The target is zebrafish UPF0538 protein C2orf76 homolog.

Target sequence: MMCDRAVLTVRLVRSFEHRNFKPLVFKDVNLDQTVDEFISFVKQDISVRAGLPPPFRKFDYDTLKIIHQAHGAKTNELVMSLEDDEKLILREGCRLRACGVANETELAFFKMTDYIKFKADPHSEW

Starting antibody Fv, numbered sequentially along each chain: VH: EVQLVQSGAEVKKPGESLKISCKGSGYTFTESQIGWVRQMPGKGLEWMGIISPRSSKTRYSPSFQGQVTISADKSITTAYLQWSSLKASDTAMYYCAREGGIFSRDPFHWGQGTLVTVSS VL: DIVMTQTPLSSPVTLGQPASISCRSSQSLENKDGIIKLYWLQQRPGQPPRLLIYEASKRASGVPDRFSGSGAGTDFTLKISRVEAEDVGVYYCMQTLKGPYTFGGGTKVEIK

A model of the two together, with the target as the first chain:
Amino acid sequence: MMCDRAVLTVRLVRSFEHRNFKPLVFKDVNLDQTVDEFISFVKQDISVRAGLPPPFRKFDYDTLKIIHQAHGAKTNELVMSLEDDEKLILREGCRLRACGVANETELAFFKMTDYIKFKADPHSEW
Amino acid sequence: EVQLVQSGAEVKKPGESLKISCKGSGYTFTESQIGWVRQMPGKGLEWMGIISPRSSKTRYSPSFQGQVTISADKSITTAYLQWSSLKASDTAMYYCAREGGIFSRDPFHWGQGTLVTVSS
Amino acid sequence: DIVMTQTPLSSPVTLGQPASISCRSSQSLENKDGIIKLYWLQQRPGQPPRLLIYEASKRASGVPDRFSGSGAGTDFTLKISRVEAEDVGVYYCMQTLKGPYTFGGGTKVEIK
């Protein structure tokens, strides 16, 4: 009964406007753990992961959000919606599966305060 | 598939106003910035400015600040480039270009271009 | 403004032979996190620009592997390993590190 173990990709976002992120792959993830447990696990992995640049280790990521293909588009473009936060942001106390996380789900991991600033005026630095 | 479809070619006289359009489809319009690029006949490319459709915030390159207006109507997923008074030196091809979201593997898409000819 | 300088201005190439295009920026195009904000575009005759390379070395979707980008800091190169007839056109480098976004002056690739 190992069908509830998943491979997840977590994209560490240092900056939205500069498109600064690093993807990490996690294997054998238990989808019945809580969001809080998974966040703690990812942060512990970040602290010791070989090859991760120091700026990515020392950033206060606090929020996970599900990444999906562009809504309503039939393209291969992968985007993080700036809508649907109530549905796509993983809530504390929720189990990953109950929050909609499945095998091969991609997640963005970021600081909520940075996201709120970006969401208010989504633009590249000009 | 992401598409940017621009309005058709324009022939104008100096002093006339003009508004050309760029309609986006195949992506969430409010989650990408879109901008305008000028190509004068036989010349290279130059950015004119960008807009964030979600906030309507615009940025202009200095040589275009006050010369054109960039706007967007998110209800019809369309960006605009507008002149209040055209000059002969505005004769050029105008492209819209869309910058994709943070995770896009194809971070720029281009419209087909709108030729604007301004002559006496 | 960041100035982008391309060389050569024109590159006549025998079909099937390599082409190499240089772009130099007036300042480093790496942001504080090491991401290089340098792009290469192709403009075939009578067509709009097409993205070839982003982040100096990553090929955009659908771009053949005969196109490769390299470089860091202020010096960047686009290479076409074996020029085909469809590669005729003008190639531009572009930066988005700082507004206003700027292009190089272009390099015309043509078959001789």

All structures and binding effects here are computed rather than measured, and may be mistaken.

## Variant 1: VH 52

Replacing VH serine 52 with methionine, in CDR-H2, is predicted to stabilize the complex. Serine hydrogen-bonds to the backbone of target Pro122, whereas methionine lies against target Asp121 and His123. This packing may outweigh the lost bond and the contacts that CDR-H1 gives up with target Ser81 and His123. The variant becomes the running best.

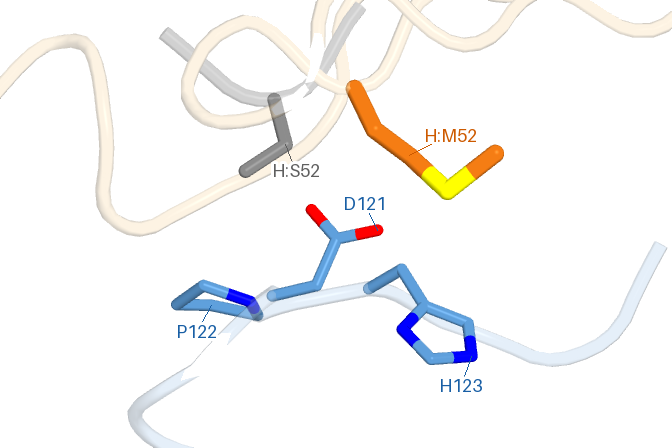
VH serine 52 to methionine beside target Asp121, Pro122 and His123, with the old side chain gray, the new one orange and target residues blue. Each close-up shows one of several predicted models, with close polar atoms joined by dashes; some don't hold up in repeat predictions, and the text doesn't count them.

## Variant 2: VH 30

With VH threonine 30 changed to phenylalanine, in CDR-H1, predicted affinity is far lower. Threonine only grazes target Pro122. A bulky ring may not fit here, but the variant yields no reliable model in which to check this.

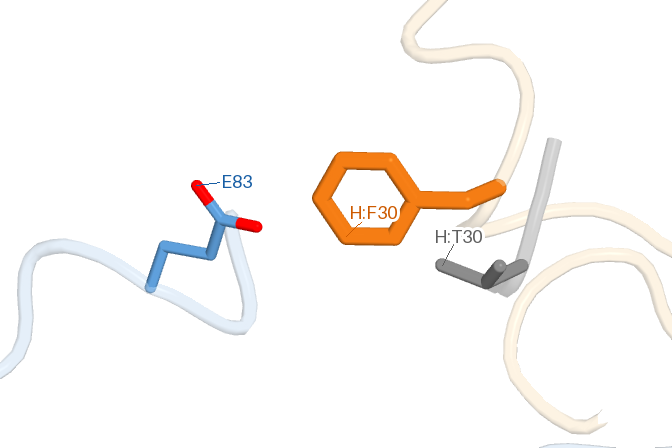
VH threonine 30 to phenylalanine, shown with target Glu83.

## Variant 3: VH 54, 99 and 102

Changing VH arginine 54 to serine in CDR-H2, with VH glutamate 99 to asparagine and isoleucine 102 to tryptophan in CDR-H3, is predicted to diminish binding greatly. In the running best, VH Arg54 forms a salt bridge with target Glu83, VH Glu99 hydrogen-bonds to target Ser124, and VH Ile102 nestles among target Val13, Phe16, Arg19 and Phe21. Lost polar contacts and crowding are both plausible causes, but the new arrangement is uncertain and no replacement can be singled out.

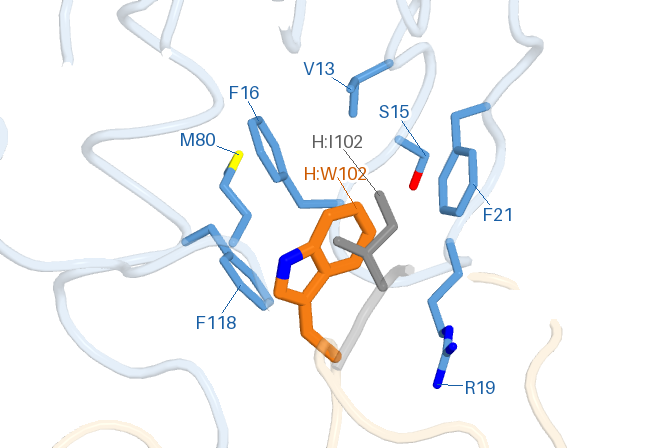
VH isoleucine 102 to tryptophan among target Val13, Phe16, Arg19 and Phe21.

## Variant 4: VH 52, VL 35 and 96

This variant returns VH methionine 52 to serine and changes VL isoleucine 35 to phenylalanine in CDR-L1 and VL threonine 96 to isoleucine in CDR-L3. It comes out ahead in the prediction. VL Phe35 keeps isoleucine's contact with target Asn20 and also reaches target Phe56, while VH Ser52 trades methionine's packing for a hydrogen bond to target Asp121. VL Thr96 brushes target Glu125, but its successor makes no lasting contact. The aromatic pairing is an attractive explanation, though it is not tested alone. All three replacements enter the running best.

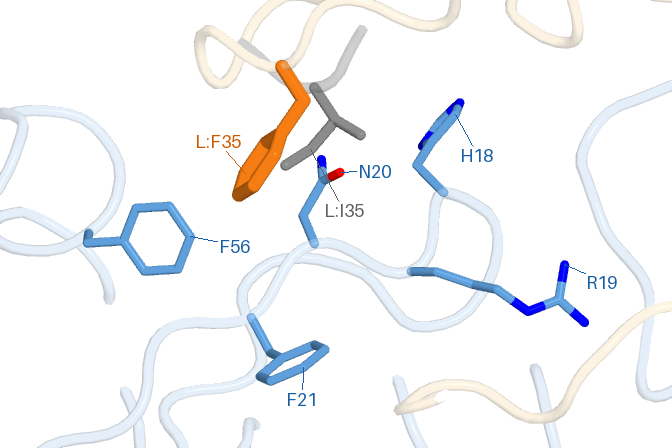
VL isoleucine 35 to phenylalanine near target Asn20, Phe21 and Phe56.

## Variant 5: VH 59

VH arginine 59 to isoleucine, in CDR-H2, is inferior by the score. Both side chains rest against target Trp126, so the local contacts do not explain the result. Farther away, VH Ile102 loses its packing with target Val13 and Arg19, which suggests a less favorable seating of CDR-H3.

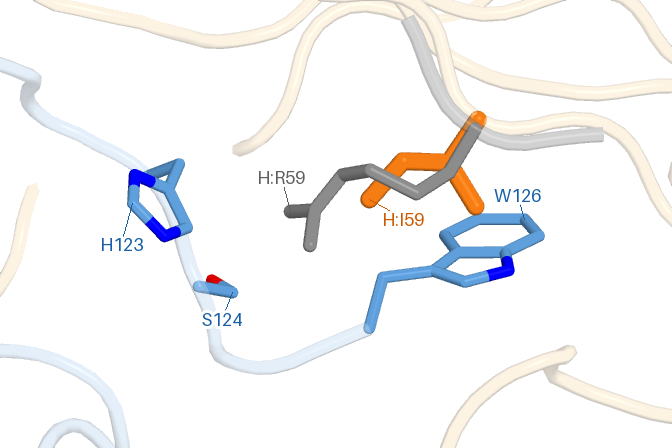
VH arginine 59 to isoleucine with target His123, Ser124 and Trp126.

## Variant 6: VL 98

Changing VL lysine 98 to phenylalanine, in CDR-L3, is predicted to destabilize the complex. Lysine skims target Glu125 and Trp126. The new ring presses against Glu125, but offers that acid no complementary charge. The loss of a salt bridge between VL Asp33 and target Arg14 may add to the cost.

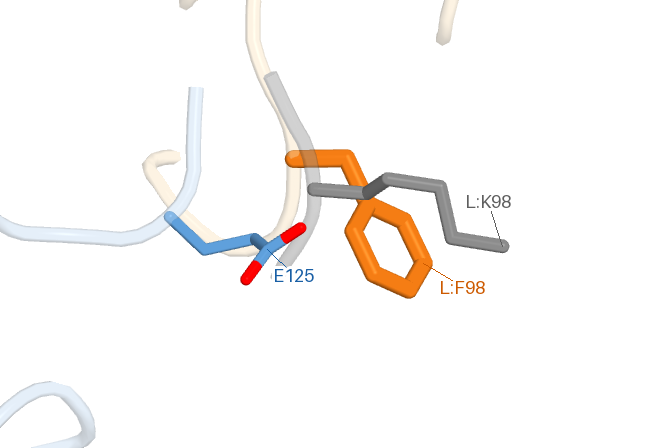
VL lysine 98 to phenylalanine beside target Glu125.

## Variant 7: VH 31, VL 100 and 101

VH glutamate 31 to aspartate in CDR-H1 is combined with VL proline 100 to threonine and tyrosine 101 to leucine in CDR-L3. Predicted affinity is lower. The shorter acid still touches target Leu82 but no longer bonds to its backbone. Both original VL rings lie against target Trp126, which their replacements hardly reach, and VH Trp47 and Arg59 also lose contact with it. Either the missing bond or the looser tryptophan site could be responsible.

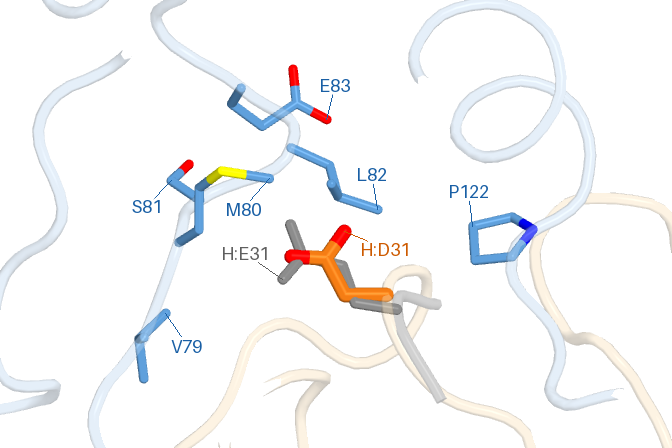
VH glutamate 31 to aspartate near target Ser81, Leu82 and Glu83.

## Variant 8: VL 100

On its own, VL proline 100 to methionine comes out behind in the prediction. Proline sits against target Trp126, whereas methionine finds no stable partner on the target. VH Trp47, Ile50 and Arg59 lose the tryptophan too. Since the threonine-containing variant also loosens this site, proline's compact, rigid ring probably helps to shape it.

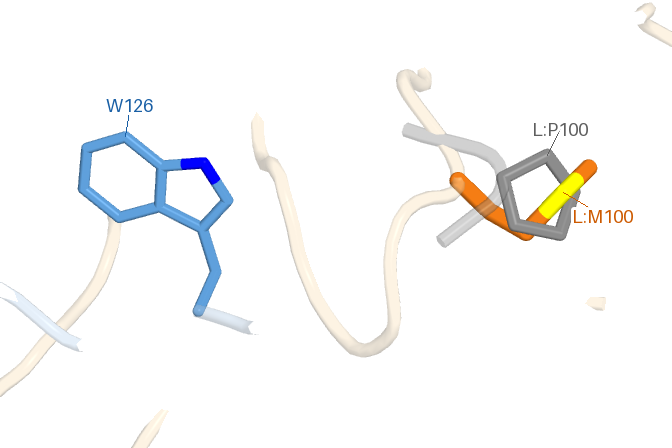
VL proline 100 to methionine, shown with target Trp126.

## Variant 9: VH 59 and 103, VL 32

Together, VH arginine 59 to tyrosine, VH phenylalanine 103 to glutamine and VL lysine 32 to leucine are predicted to destabilize the complex severely. In the running best, VH Arg59 contacts target Trp126, and VL Lys32 in CDR-L1 just reaches target Pro55. VH Phe103, in CDR-H3, occupies a largely hydrophobic patch formed by target Arg11, Val13, Phe21, Ile67 and Ala108. Polar glutamine seems poorly suited to that patch, but without a dependable model or a separate test this remains an inference.

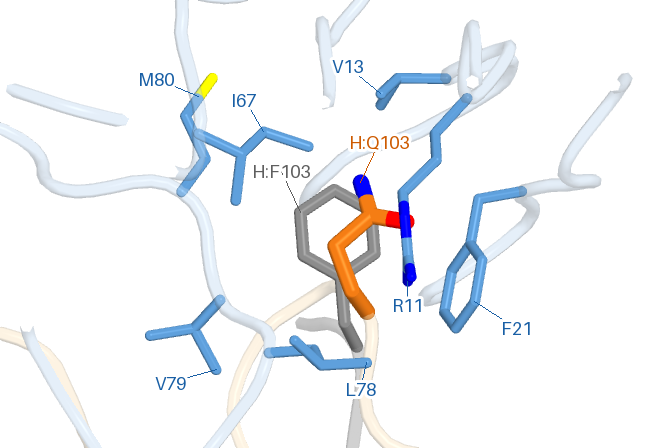
VH phenylalanine 103 to glutamine among target Arg11, Val13, Phe21 and Ile67.

## Variant 10: VL 31

VL asparagine 31 to aspartate, in CDR-L1, is predicted to boost binding. Both residues hydrogen-bond to target Asn20, so the benefit may be indirect. VL Lys37 gains a bond to that same asparagine, VL Phe35 reaches target Lys22, and VH Ser104 bonds to target Glu77, although the VH Gly100 backbone releases target Arg19. A negative charge may also suit this basic stretch of the target. The replacement joins the running best.

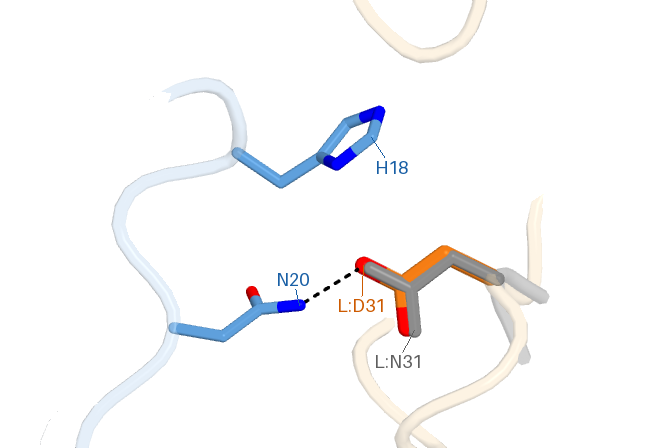
VL asparagine 31 to aspartate beside target His18 and Asn20.

## Variant 11: VH 54

Predicted affinity is lower when VH arginine 54 is changed to tryptophan. The ring spreads over target Leu82, Glu83, Lys119 and Pro122 and retains a hydrogen bond to the Lys119 backbone, but it cannot reproduce arginine's salt bridge to Glu83. Broader packing apparently fails to make up for the charge pair.

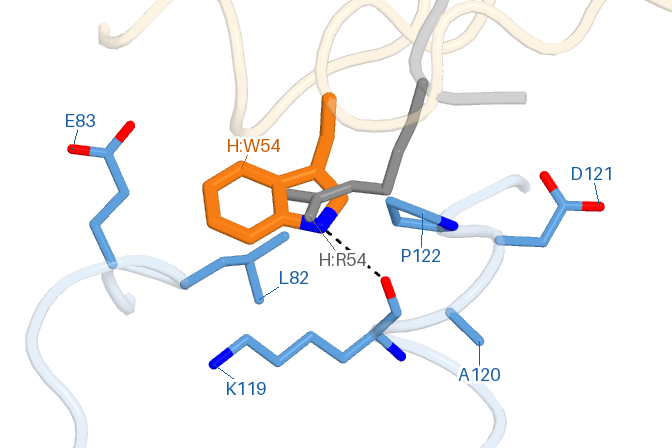
VH arginine 54 to tryptophan with target Leu82, Glu83, Lys119 and Pro122.

## Variant 12: VH 50

VH isoleucine 50 to phenylalanine, in CDR-H2, leaves predicted affinity essentially unchanged. Either side chain gives target Trp126 a hydrophobic surface, and the ring seems to add little. The running best keeps isoleucine.

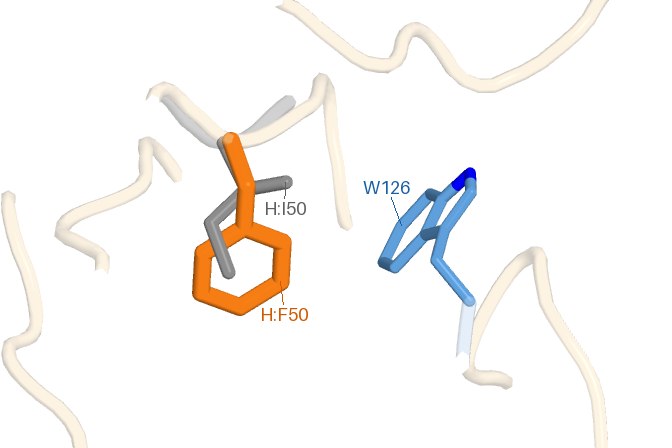
VH isoleucine 50 to phenylalanine beside target Trp126.

## Variant 13: VH 33

Changing VH glutamine 33 to aspartate, in CDR-H1, is predicted to diminish binding. Aspartate preserves the contact with target His123 and adds hydrogen bonds to target Ser124. However, VH Arg54 loses both its salt bridge to target Glu83 and its bond to the target Lys119 backbone. The local gains appear to come at the expense of more valuable interactions.

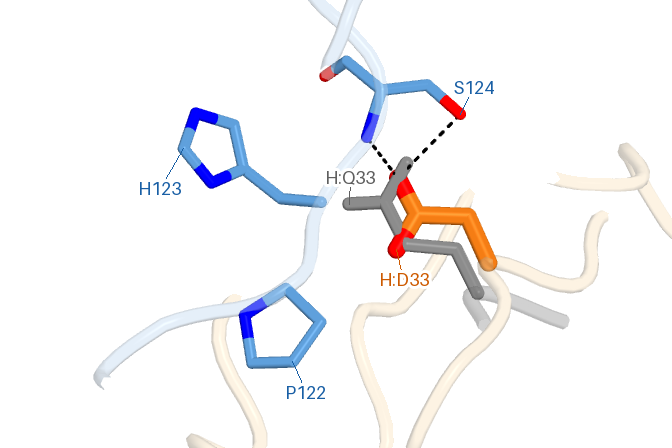
VH glutamine 33 to aspartate near target Pro122, His123 and Ser124.

## Variant 14: VH 100 and 104, VL 33

VH glycine 100 to glutamine and serine 104 to tyrosine in CDR-H3 accompany VL aspartate 33 to tryptophan in CDR-L1. The combination is inferior by the score. Both new VH residues bond to target Arg19 through their backbones, and tyrosine exchanges serine's bond to the target Glu77 side chain for packing and backbone bonds along Glu77 to Val79. VL Trp33 covers target Arg14, Ser15, His18 and Pro55, but forfeits aspartate's salt bridge to Arg14 and bond to target Asn20. VH Arg54 also loses its salt bridge, so missing charge pairs may outweigh the added surface.

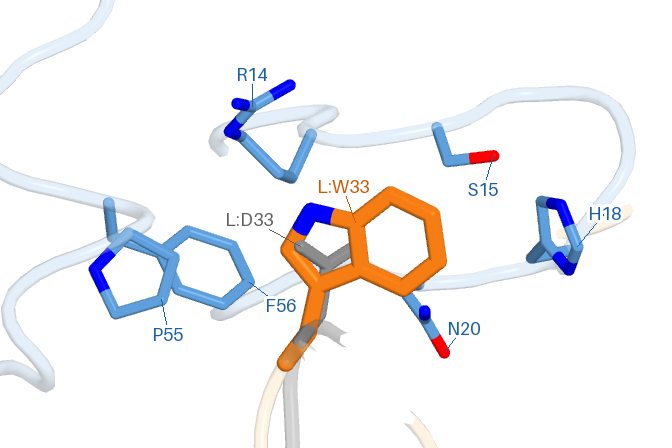
VL aspartate 33 to tryptophan with target Arg14, Ser15, His18, Asn20 and Pro55.

## Variant 15: VH 54, 55 and 59

A CDR-H2 variant carrying VH arginine 54 to phenylalanine, serine 55 to asparagine and arginine 59 to phenylalanine comes out behind in the prediction. VH Asn55 maintains the bond to target Asp121, and VH Phe59 stays against target Trp126. VH Phe54 lies along target Ala120 to Pro122 without arginine's links to target Glu83 and Lys119. That loss may matter, as may the separation of VH Phe103 from target Arg11 and Val13.

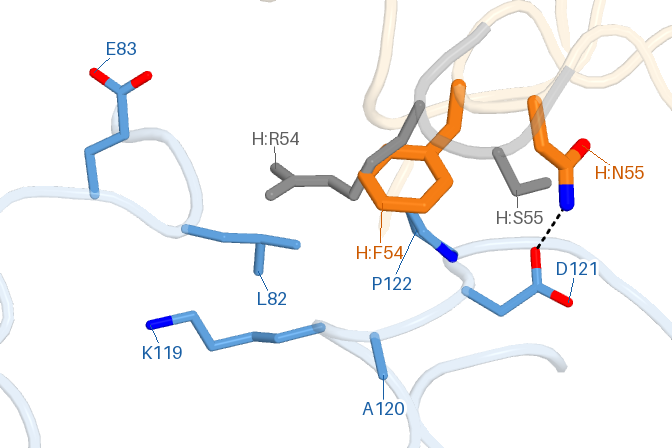
VH arginine 54 to phenylalanine and serine 55 to asparagine near target Glu83, Lys119, Asp121 and Pro122.

## The resulting design

Variant 10 is the best overall and comes out far ahead of the start in the prediction, with an interface modelled at moderate confidence. It carries VL Asp31, Phe35 and Ile96, while VH has its starting sequence.

Final sequence: VH: EVQLVQSGAEVKKPGESLKISCKGSGYTFTESQIGWVRQMPGKGLEWMGIISPRSSKTRYSPSFQGQVTISADKSITTAYLQWSSLKASDTAMYYCAREGGIFSRDPFHWGQGTLVTVSS VL: DIVMTQTPLSSPVTLGQPASISCRSSQSLEDKDGFIKLYWLQQRPGQPPRLLIYEASKRASGVPDRFSGSGAGTDFTLKISRVEAEDVGVYYCMQILKGPYTFGGGTKVEIK

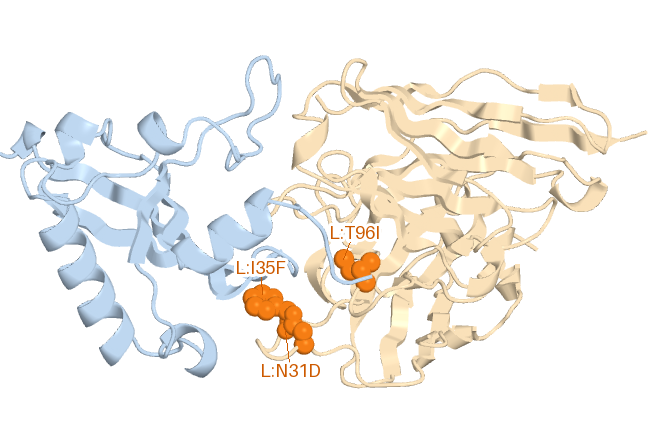
The final complex, with the target pale blue, the binder pale orange and side chains that differ from the start as orange spheres.

The predictions favor hydrophobic side chains at two sites. VH Ile102 and Phe103 cover the patch around target Val13, although their importance is inferred only from combined replacements. Target Trp126 is surrounded by VH Trp47, Ile50 and Arg59 and VL Pro100 and Tyr101. Here proline is preferred at VL 100, while VH 50 accepts phenylalanine as well.

Around these sites, the predictions favor matched charges and hydrogen bonds: VH Arg54 facing target Glu83, VL Asp33 facing target Arg14, and VL Asp31 at target Asn20. An aromatic ring at VL 35, near target Phe56, belongs to a favorable combination.

They disfavor phenylalanine at VH 30 or VL 98, aspartate at VH 33, isoleucine at VH 59, and large rings in place of salt-bridging residues, even when those rings touch more of the target.